# A Mostly Helical Binder on the Acidic Face of a Thioredoxin

## The surface under the binder

The binder covers a patch built from two helices and the loops beside them. Its rim is strongly acidic, its middle holds a few greasy side chains, and one edge offers an aromatic ring next to an amide. The target is the thiol reductase thioredoxin from a Marinimicrobia bacterium, and the binder is a 66-residue miniprotein. No experiment has tested anything described here: the structures and the effects on binding alike are computed predictions.

Target sequence: MINMEKNKFTLLIFIMSTMIAQIPQLTADEKTGKPMIVGLSQRSDYEDSKHFKQWFKEEYESYVIDEETLALTSAIEDEIKIECFMGTWCGDSRREVPRFYKILDLIKFNEKNLKIVSVDRGKVSPGGEEKGKNIHHVPTMIFYSQGQELGRIIEYPVGTLEEDVVDIIFGNPPTPNYADWKPGEMVNH

Starting binder: NDDDENLEAEVLAEKEGPILKESLSGEEKKALASILVLNIRKAKRKGKTGSPLYKYYKAMFAVVTA

Backbone model:
């Protein structure tokens, strides 16, 4: 009885700890003092947030997509997985991430295949999802097929956002921004 | 004229596409689709979407990926 009660209590604490770790943490941007989130995130953490919903909605609604370009994605047979790293503190992320969601909506991308992570100004998340991914600028969208990286978009597209998406998923990735960036060239604040 | 050449390009793709599709493996079809996308994208960047070659690539893409 006592050991069963201790095990239930320990399990409850473990469940609560894992729930907290799976929810992005609201904190203060160290540079501006404004709200930011860090950690594994989902669309509603931006779109439904009192802190982020205004810029999310504005960019989503105003972006005009080249639908003829996106229609080429109808030929994709492979399952595509995407990892997106962004900072709510970052103007480029606030611009590109809502636009990216609009593209994903138009192509009816299964959002279960999207992993999005909010990082701090050091490009670090509490869960360490950025480790080994060479995340030096945000936003960064990394595209995979069958566990292999097809390509990535770093900070902003080299063409339009939809053009880069199409080119990457069909195996013709453009050279991304900062392709010559070296690990010793850390961005200082 | 350009309209007649565009129609001929589309007809050619409609004749060639099914034959090519039938003769290719799944991996070869993916490679062809990628080449077609690349060329469609290149033509669009150059402002050549009214050309017979663009029409051929678009029509071939539609047949091969159907």
């Amino acid at each position: 009885m006592i050991n069963m009660e201790k095990n239930k209590f320990t399990l409850l604490i473990f469940i609560m700890s894992t729930m907290i770790a799976q929810i992005p943490q609201l904190t203060a941007d160290e540079k501006t003092g404004k709200p930011m989130i860090v950690g594994l995130s989902q669309r509603s953490d931006y779109e439904d947030s009192k802190h982020f919903k205004q810029w999310f909605k504005e960019e989503y609604e105003s972006y005009v997509i080249d639908e003829e370009t996106l229609a080429l994605t109808s030929a994709i047979e492979d399952e595509i997985k995407i990892e997106c790293f962004m900072g709510t503190w970052c103007g480029d992320s606030r611009r590109e991430v809502p636009r990216f969601y609009k593209i994903l909506d138009l192509i009816k991308f299964n959002e279960k295949n999207l992993k999005i992570v909010s990082v701090d100004r050091g490009k670090v998340s509490p869960g360490g999802e950025e480790k080994g991914k060479n995340i030096h600028h945000v936003p960064t969208m990394i595209f995979y097929s069958q566990g292999q990286e097809l390509g990535r978009i770093i900070e902003y597209p080299v063409g339009t956002l939809e053009e880069d998406v199409v080119d990457i998923i069909f195996g013709n990735p453009p050279t991304p921004n900062y392709a010559d960036w070296k690990p010793g060239e850390m961005v200082n604040h | 004229n350009d309209d007649d050449e565009n129609l001929e390009a589309e007809v050619l793709a409609e004749k060639e596409g099914p034959i090519l599709k039938e003769s290719l493996s799944g991996e070869e079809k993916k490679a062809l689709a990628s080449i077609l996308v690349l060329n469609i994208r290149k033509a669009k960047r150059k402002g050549k979407t009214g050309s017979p070659l663009y029409k051929y690539y678009k029509a071939m893409f539609a047949v091969v990926t159907a």

In the starting model, binder helix 2 does most of the work. Its Lys30, Arg41 and Lys44 form salt bridges with target Asp78, Glu163, Asp167 and Asp66. Binder Val37 and Ile40 pack on target Phe170 and Leu72, while Ser34 hydrogen-bonds near Phe170 and Asn172. Binder helix 3 adds Tyr54 and Lys58, both at target Glu68, and Phe61, which sits on Leu72 and Ala75.

## The Asp78 loop and Leu72

The first variant carried Lys30→Asn, and its computed binding was essentially unchanged, so the starting design remained the incumbent. Lys30, in helix 2, had formed a salt bridge with target Asp78; Asn30 packed against the neighboring Glu77 instead. The lost charge pairing was probably either weak or offset by the new contact.

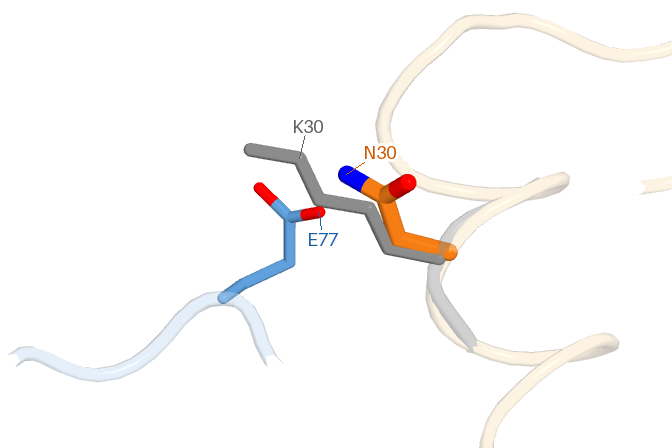
Lys30→Asn near target Glu77, with the old side chain gray, the new one orange and the target's residue blue. In every panel, a dashed line is a polar contact in that particular model; the text follows the consensus of the predictions, so the two can differ.

Next came Ile40→Phe, which was predicted to impair binding and was not kept. Ile40 had packed on target Leu72 from the middle of helix 2. The variant's pose was too uncertain for its contacts to be read, though the larger aromatic ring may simply be too big for the space Ile40 filled.

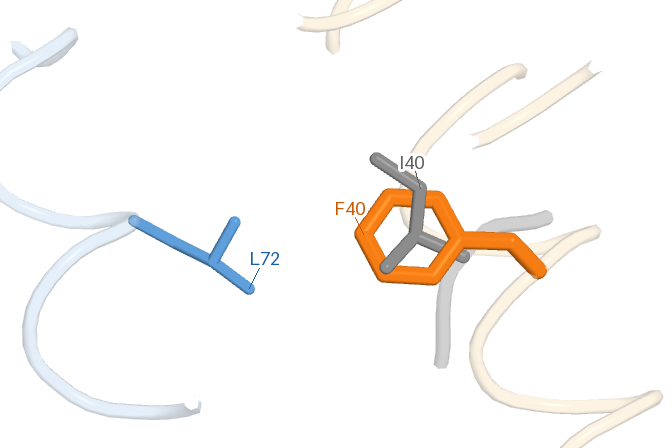
Ile40→Phe beside target Leu72.

## The Asn172 edge and the Glu163–Asp167 helix

Leu38→Asn was predicted to improve binding and became the new incumbent. Leu38, also in helix 2, had made only glancing contact with target Asn172, whereas Asn38 hydrogen-bonded to it. A polar side chain plausibly suits this amide better than a greasy one that gains little there.

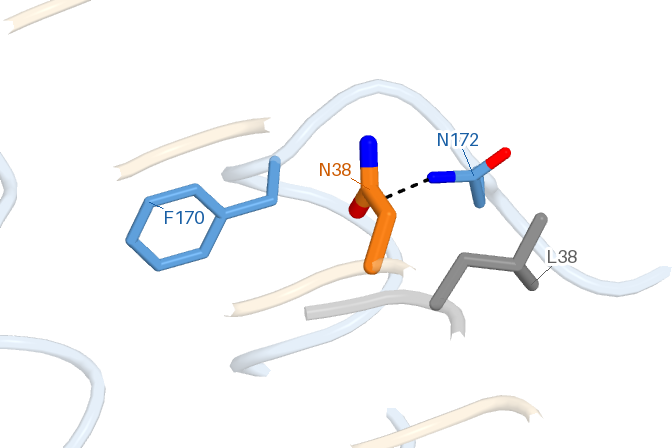
Leu38→Asn with target Phe170 and Asn172.

Arg41→Ile, added to that design, was expected to enhance affinity again, and it too was carried forward. Arg41 had packed on target Leu72, Glu163 and Val166 and formed salt bridges with Glu163 and Asp167. Ile41 gave up the charge pairing but packed on Glu163, Val166 and Asp167. Nearby, binder Ser34 now hydrogen-bonded to the backbone of Phe170 and to Asn172, while Asn38 kept only packing contact with Asn172. The likely gain is a greasy side chain against Val166 without the cost of drawing a charge out of water.

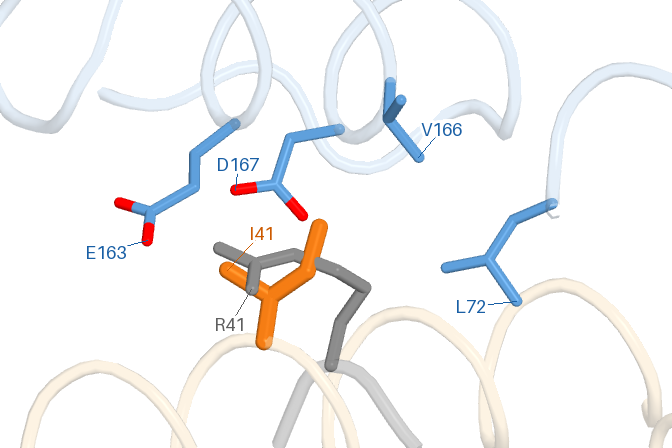
Arg41→Ile with target Leu72, Glu163, Val166 and Asp167.

A triple variant, Ser34→Arg, Ile41→Arg and Thr49→Glu, was predicted to destabilize the complex, and the incumbent stood. Arg34 packed on target Phe170 but lost Ser34's hydrogen bonds. Arg41 recovered a salt bridge with Asp167, yet binder Arg45 lost its own with Glu163 and Asp164. Position 49, in a loop, had no steady contact before or after. Two arginines may have been competing for the same acids, but the three changes cannot be separated.

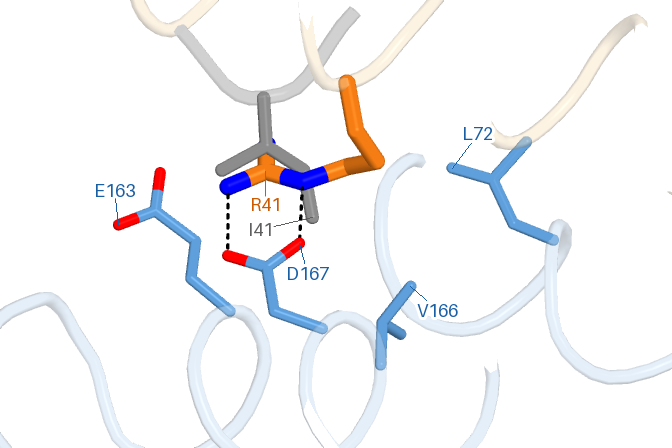
Ile41→Arg, from the triple variant, with target Leu72, Glu163, Val166 and Asp167.

Ile41→Asn, tried alone, sent computed binding down by a large margin, so Ile41 was retained. Asn41 exchanged packing on Glu163, Val166 and Asp167 for one hydrogen bond to Asp167. Even with a new hydrogen bond from binder Lys44 to target Thr69, the polar contact apparently did not repay the lost greasy surface.

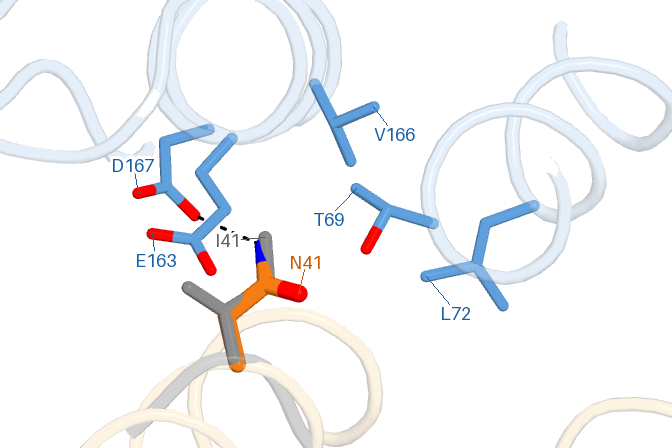
Ile41→Asn with target Thr69, Leu72, Glu163, Val166 and Asp167.

## Phe170 and Glu68

Ser34→Thr was expected to reduce affinity, and the incumbent was unchanged. Thr34 kept the side-chain hydrogen bond to the backbone of target Phe170 and its own backbone hydrogen bond to Asn172, but a further hydrogen bond to Asn172 disappeared. The additional methyl group may crowd this tight spot.

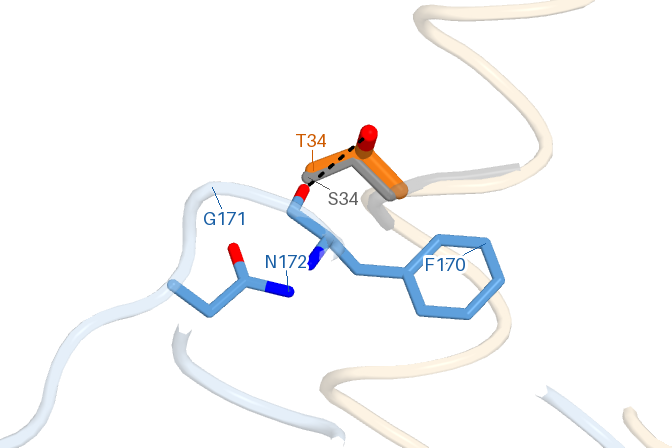
Ser34→Thr with target Phe170, Gly171 and Asn172.

With Lys58→His, in helix 3, computed binding stayed about level, and the change was not adopted. Lys58's salt bridge with target Glu68 gave way to packing by His58 on the same residue. Arg45's salt bridges with Glu163, Asp164 and Asp167 also vanished from the model. Those losses would suggest a penalty, so the contacts do not explain the flat result.

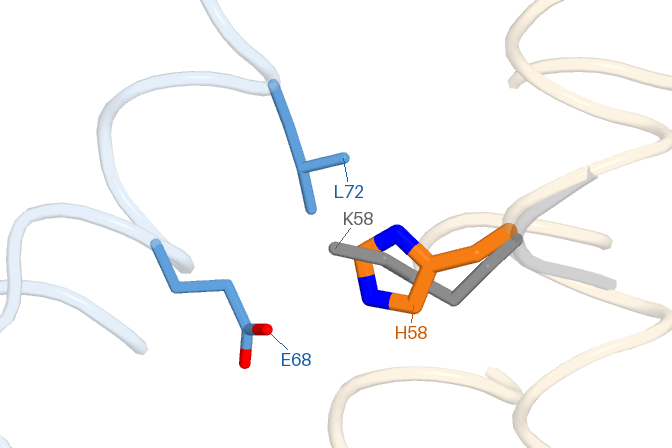
Lys58→His with target Glu68 and Leu72.

Ala33→Val, Ser34→Gly and Lys44→Tyr, made together in helix 2, were predicted to impair binding severely; none was kept. Val33 packed on target Phe170, which Ala33 had only grazed. Gly34 retained just the backbone hydrogen bond to Asn172. Tyr44 brushed against Asp66, Glu68, Thr69 and Glu163, where Lys44 had held a salt bridge with Glu68, and binder Phe61 lost its packing on Phe170. Replacing a positive charge with a neutral ring in such acidic surroundings may have hurt, although no single change can be blamed.

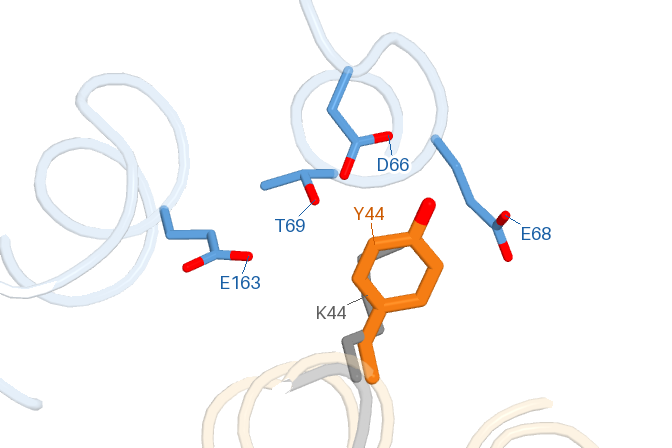
Lys44→Tyr, from the triple variant, with target Asp66, Glu68, Thr69 and Glu163.

## Along the middle of helix 2

Glu27→Arg, Ser34→Tyr and Ile41→Arg formed the next variant, which was predicted to destabilize the complex strongly. The incumbent held. Residue 27 had no steady target contact in either form. Tyr34 packed on target Phe170 but lost Ser34's hydrogen bonds, and Arg41 formed a salt bridge with Asp167 while packing on Leu72, Glu163 and Val166. Asn38 lost its packing on Asn172, and Arg45 its salt bridges with Glu163 and Asp164. As in the earlier arginine variant, crowding of positive charge is a possible cause, but the changes were not tested apart.

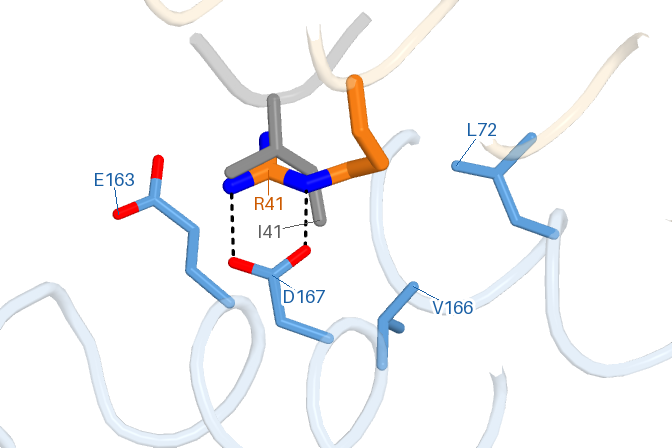
Ile41→Arg, here combined with two other changes, with target Leu72, Glu163, Val166 and Asp167.

Leu20→Phe, Asn38→Ala and Ile41→Arg together brought a large drop in computed binding, leaving the incumbent in place. Position 20, in helix 1, touched nothing steadily before or after. Ala38 scarcely reached target Asn172, on which Asn38 had packed. Arg41 gained salt bridges with Glu163 and Asp167, but Arg45 lost all of its own with Glu163, Asp164 and Asp167. The new charge pairs may therefore have replaced old ones rather than adding to them.

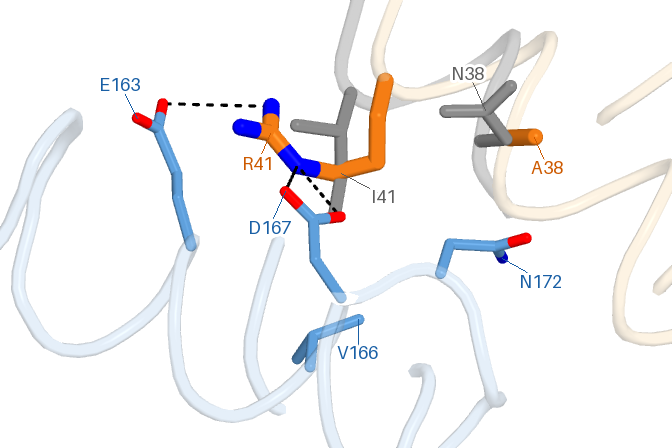
Ile41→Arg and Asn38→Ala with target Glu163, Val166, Asp167 and Asn172.

Ala33→Met, Ser34→Gln and Val37→Phe were expected to reduce affinity greatly, and the incumbent was kept. Ala33 had grazed target Phe170, Val37 had packed on it, and Ser34 had hydrogen-bonded to its backbone and to Asn172. No trustworthy arrangement emerged for the replacements. Three larger side chains so close together may overfill the space, but their effects cannot be told apart.

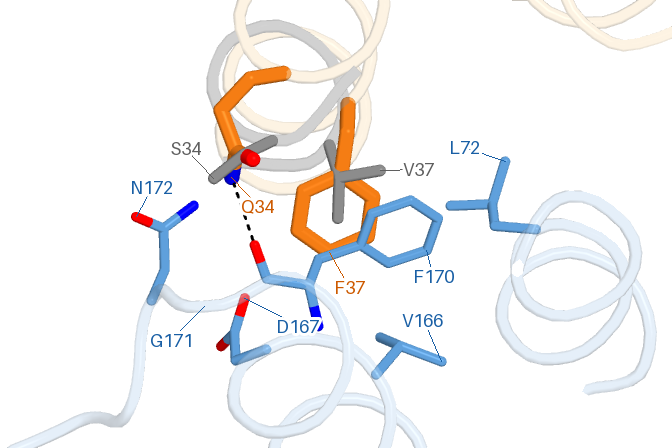
Val37→Phe and Ser34→Gln with target Leu72, Val166, Asp167, Phe170, Gly171 and Asn172.

## Helix 3 and its basic neighbors

Tyr54→Gln, a single change in helix 3, was predicted to impair binding badly and was dropped. Tyr54 had hydrogen-bonded to target Glu68; Gln54 made no steady contact. Lys58 also lost its salt bridge with Glu68, and Phe61 its packing on Leu72 and Ala75, while binder Ala33, Tyr57 and Met60 picked up contacts with Phe170 or Leu72. This reshuffling suggests that the bulky aromatic ring at 54 helps keep helix 3 in place.

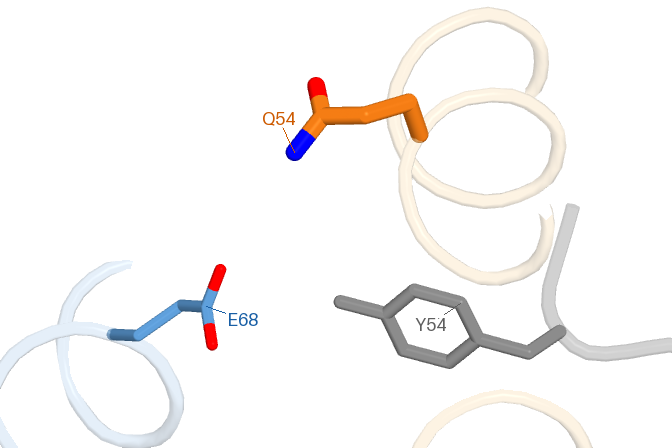
Tyr54→Gln with target Glu68.

Lys30→Arg, Lys44→Glu and Phe61→His were then combined, and computed binding again went down by a wide margin. The incumbent carried on. Lys30 had paired with target Asp78, Lys44 with Glu68, and Phe61 had packed on Leu72, Ala75 and Phe170. The model gave no reliable placement for the new side chains. A negative charge at position 44 would be expected to repel this acidic surface, though its share of the loss is unknown.

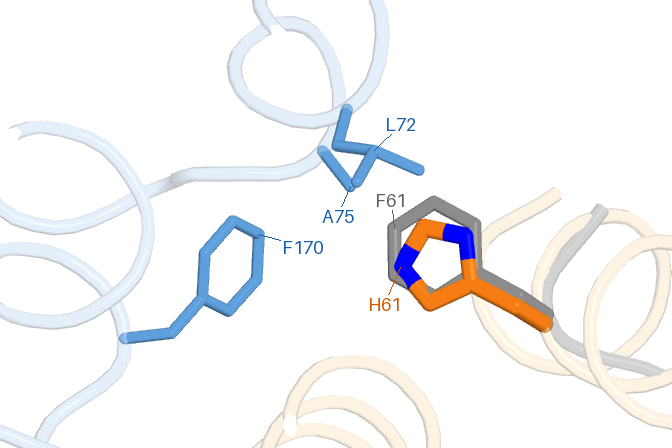
Phe61→His, from the triple variant, with target Leu72, Ala75 and Phe170.

## From the Phe170 edge to the Asp164 corner

Ser34→Ile, Val37→Phe and Ile41→Tyr, all in helix 2, were predicted to destabilize the complex greatly, so none was carried forward. They replaced Ser34's hydrogen bonds at target Phe170 and Asn172, Val37's packing on Phe170, and Ile41's packing on Glu163, Val166 and Asp167. The new contacts could not be modelled with confidence. Ile34 has no side-chain group able to hydrogen-bond, which may be part of the problem.

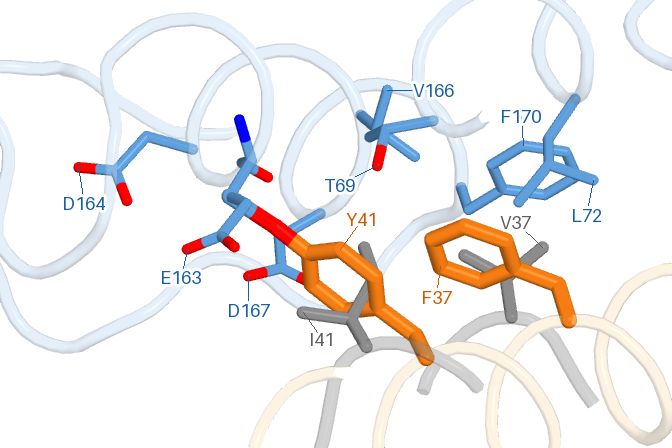
Ile41→Tyr and Val37→Phe with target Thr69, Leu72, Glu163, Asp164, Val166, Asp167 and Phe170.

Lys30→Arg, Ser34→Tyr and Asn38→Phe together were predicted to improve binding, and this variant became the incumbent. Arg30 formed salt bridges with both target Glu77 and Asp78, where Lys30 had engaged only Asp78. Tyr34 gave up Ser34's hydrogen bonds but packed on Ile76 and Phe170 and hydrogen-bonded to the backbone of Glu77. Phe38 packed on Asn172, as Asn38 had. Elsewhere Ile41 gained Leu72, while Tyr54 lost its hydrogen bond to Glu68. Broader contact with the Ile76–Asp78 loop is a reasonable explanation, but credit cannot be divided among the three.

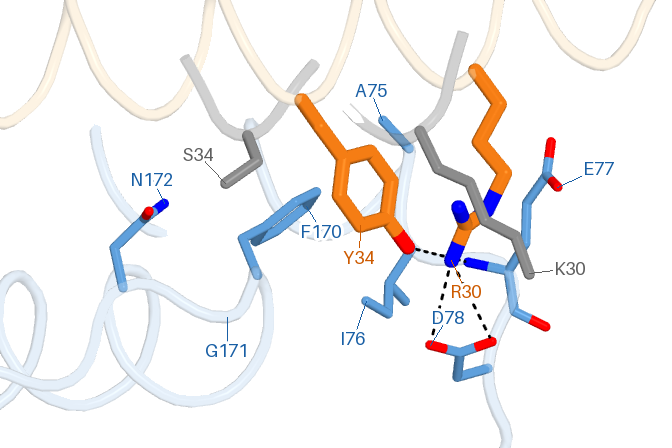
Ser34→Tyr and Lys30→Arg with target Ala75, Ile76, Glu77, Asp78, Phe170, Gly171 and Asn172.

Phe38→Ser, Arg45→Tyr and Thr65→Met were built on that design and were expected to reduce affinity sharply; the incumbent was not replaced. Ser38 barely met target Asn172. Tyr45 packed on Gly159, Glu163 and Asp167 and hydrogen-bonded to Asp164 and Asp167, but Arg45's salt bridges with Glu163, Asp164 and Asp167 were gone. Met65, in helix 3, packed on Ala75, and Tyr34 lost its hydrogen bond to the backbone of Glu77. Losing a positive charge among three acids probably mattered, though the changes came as a set.

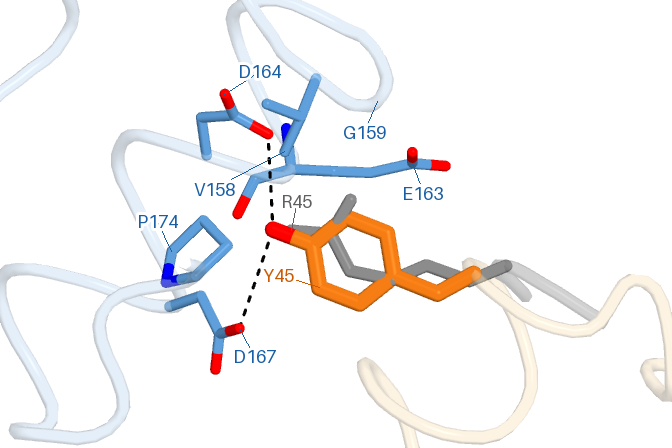
Arg45→Tyr, from the triple variant, with target Val158, Gly159, Glu163, Asp164, Asp167 and Pro174.

## The assembled interface

The best design overall was the variant with Arg30, Tyr34 and Phe38, which also carried Ile41 from earlier. Against the starting design, its computed binding was far better, and its interface was modelled with confidence.

Final binder: NDDDENLEAEVLAEKEGPILKESLSGEEKRALAYILVFNIIKAKRKGKTGSPLYKYYKAMFAVVTA

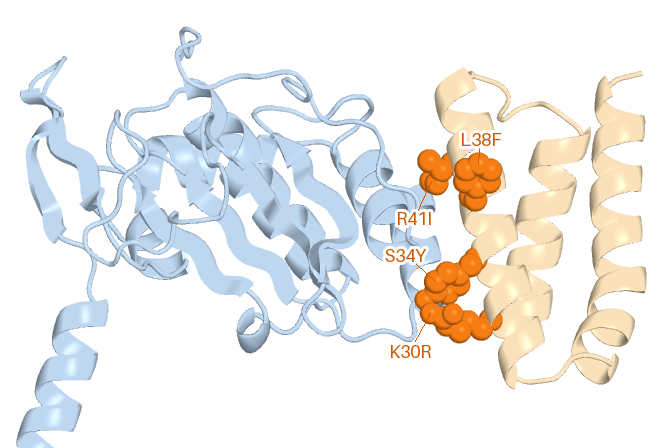
The whole final complex, with the target pale blue, the binder pale orange and the side chains that differ from the start shown as orange spheres.

## What this target wants from a binder

The predictions favor a greasy stripe down helix 2, flanked by positive charge. Position 41 gives the clearest lesson: Ile outdid Arg and Asn in single changes, and Arg fared no better when it returned in combinations. Ile40 was preferred to Phe against target Leu72. Val37 looks similarly sensitive to size, but Phe was tried there only in groups.

Around the acidic rim, the predictions favor keeping Lys44 and Arg45 basic, with some doubt: their replacements were never tested alone, and Arg45's salt bridges disappeared in the Lys58→His variant at no clear cost. Position 30 tolerated Asn, while Arg there belonged to both a successful and an unsuccessful combination. Position 58 accepted Lys or His.

At the Phe170–Asn172 edge, context matters. Ser34 was preferred to Thr, yet Tyr34 appears in the best design after failing in other company. Position 38 gained from Leu→Asn alone and later accepted Phe within a group, whereas Ala and Ser appeared only in losing sets. On helix 3, an aromatic Tyr54 is strongly favored over Gln, even though its hydrogen bond is absent from the final model. Phe61 is best kept as a greasy contact for Leu72 and Ala75, with less certainty.

The predictions advise against a polar side chain at 41, extra bulk at 40, and acidic groups facing this already acidic surface, the last resting on one combined variant.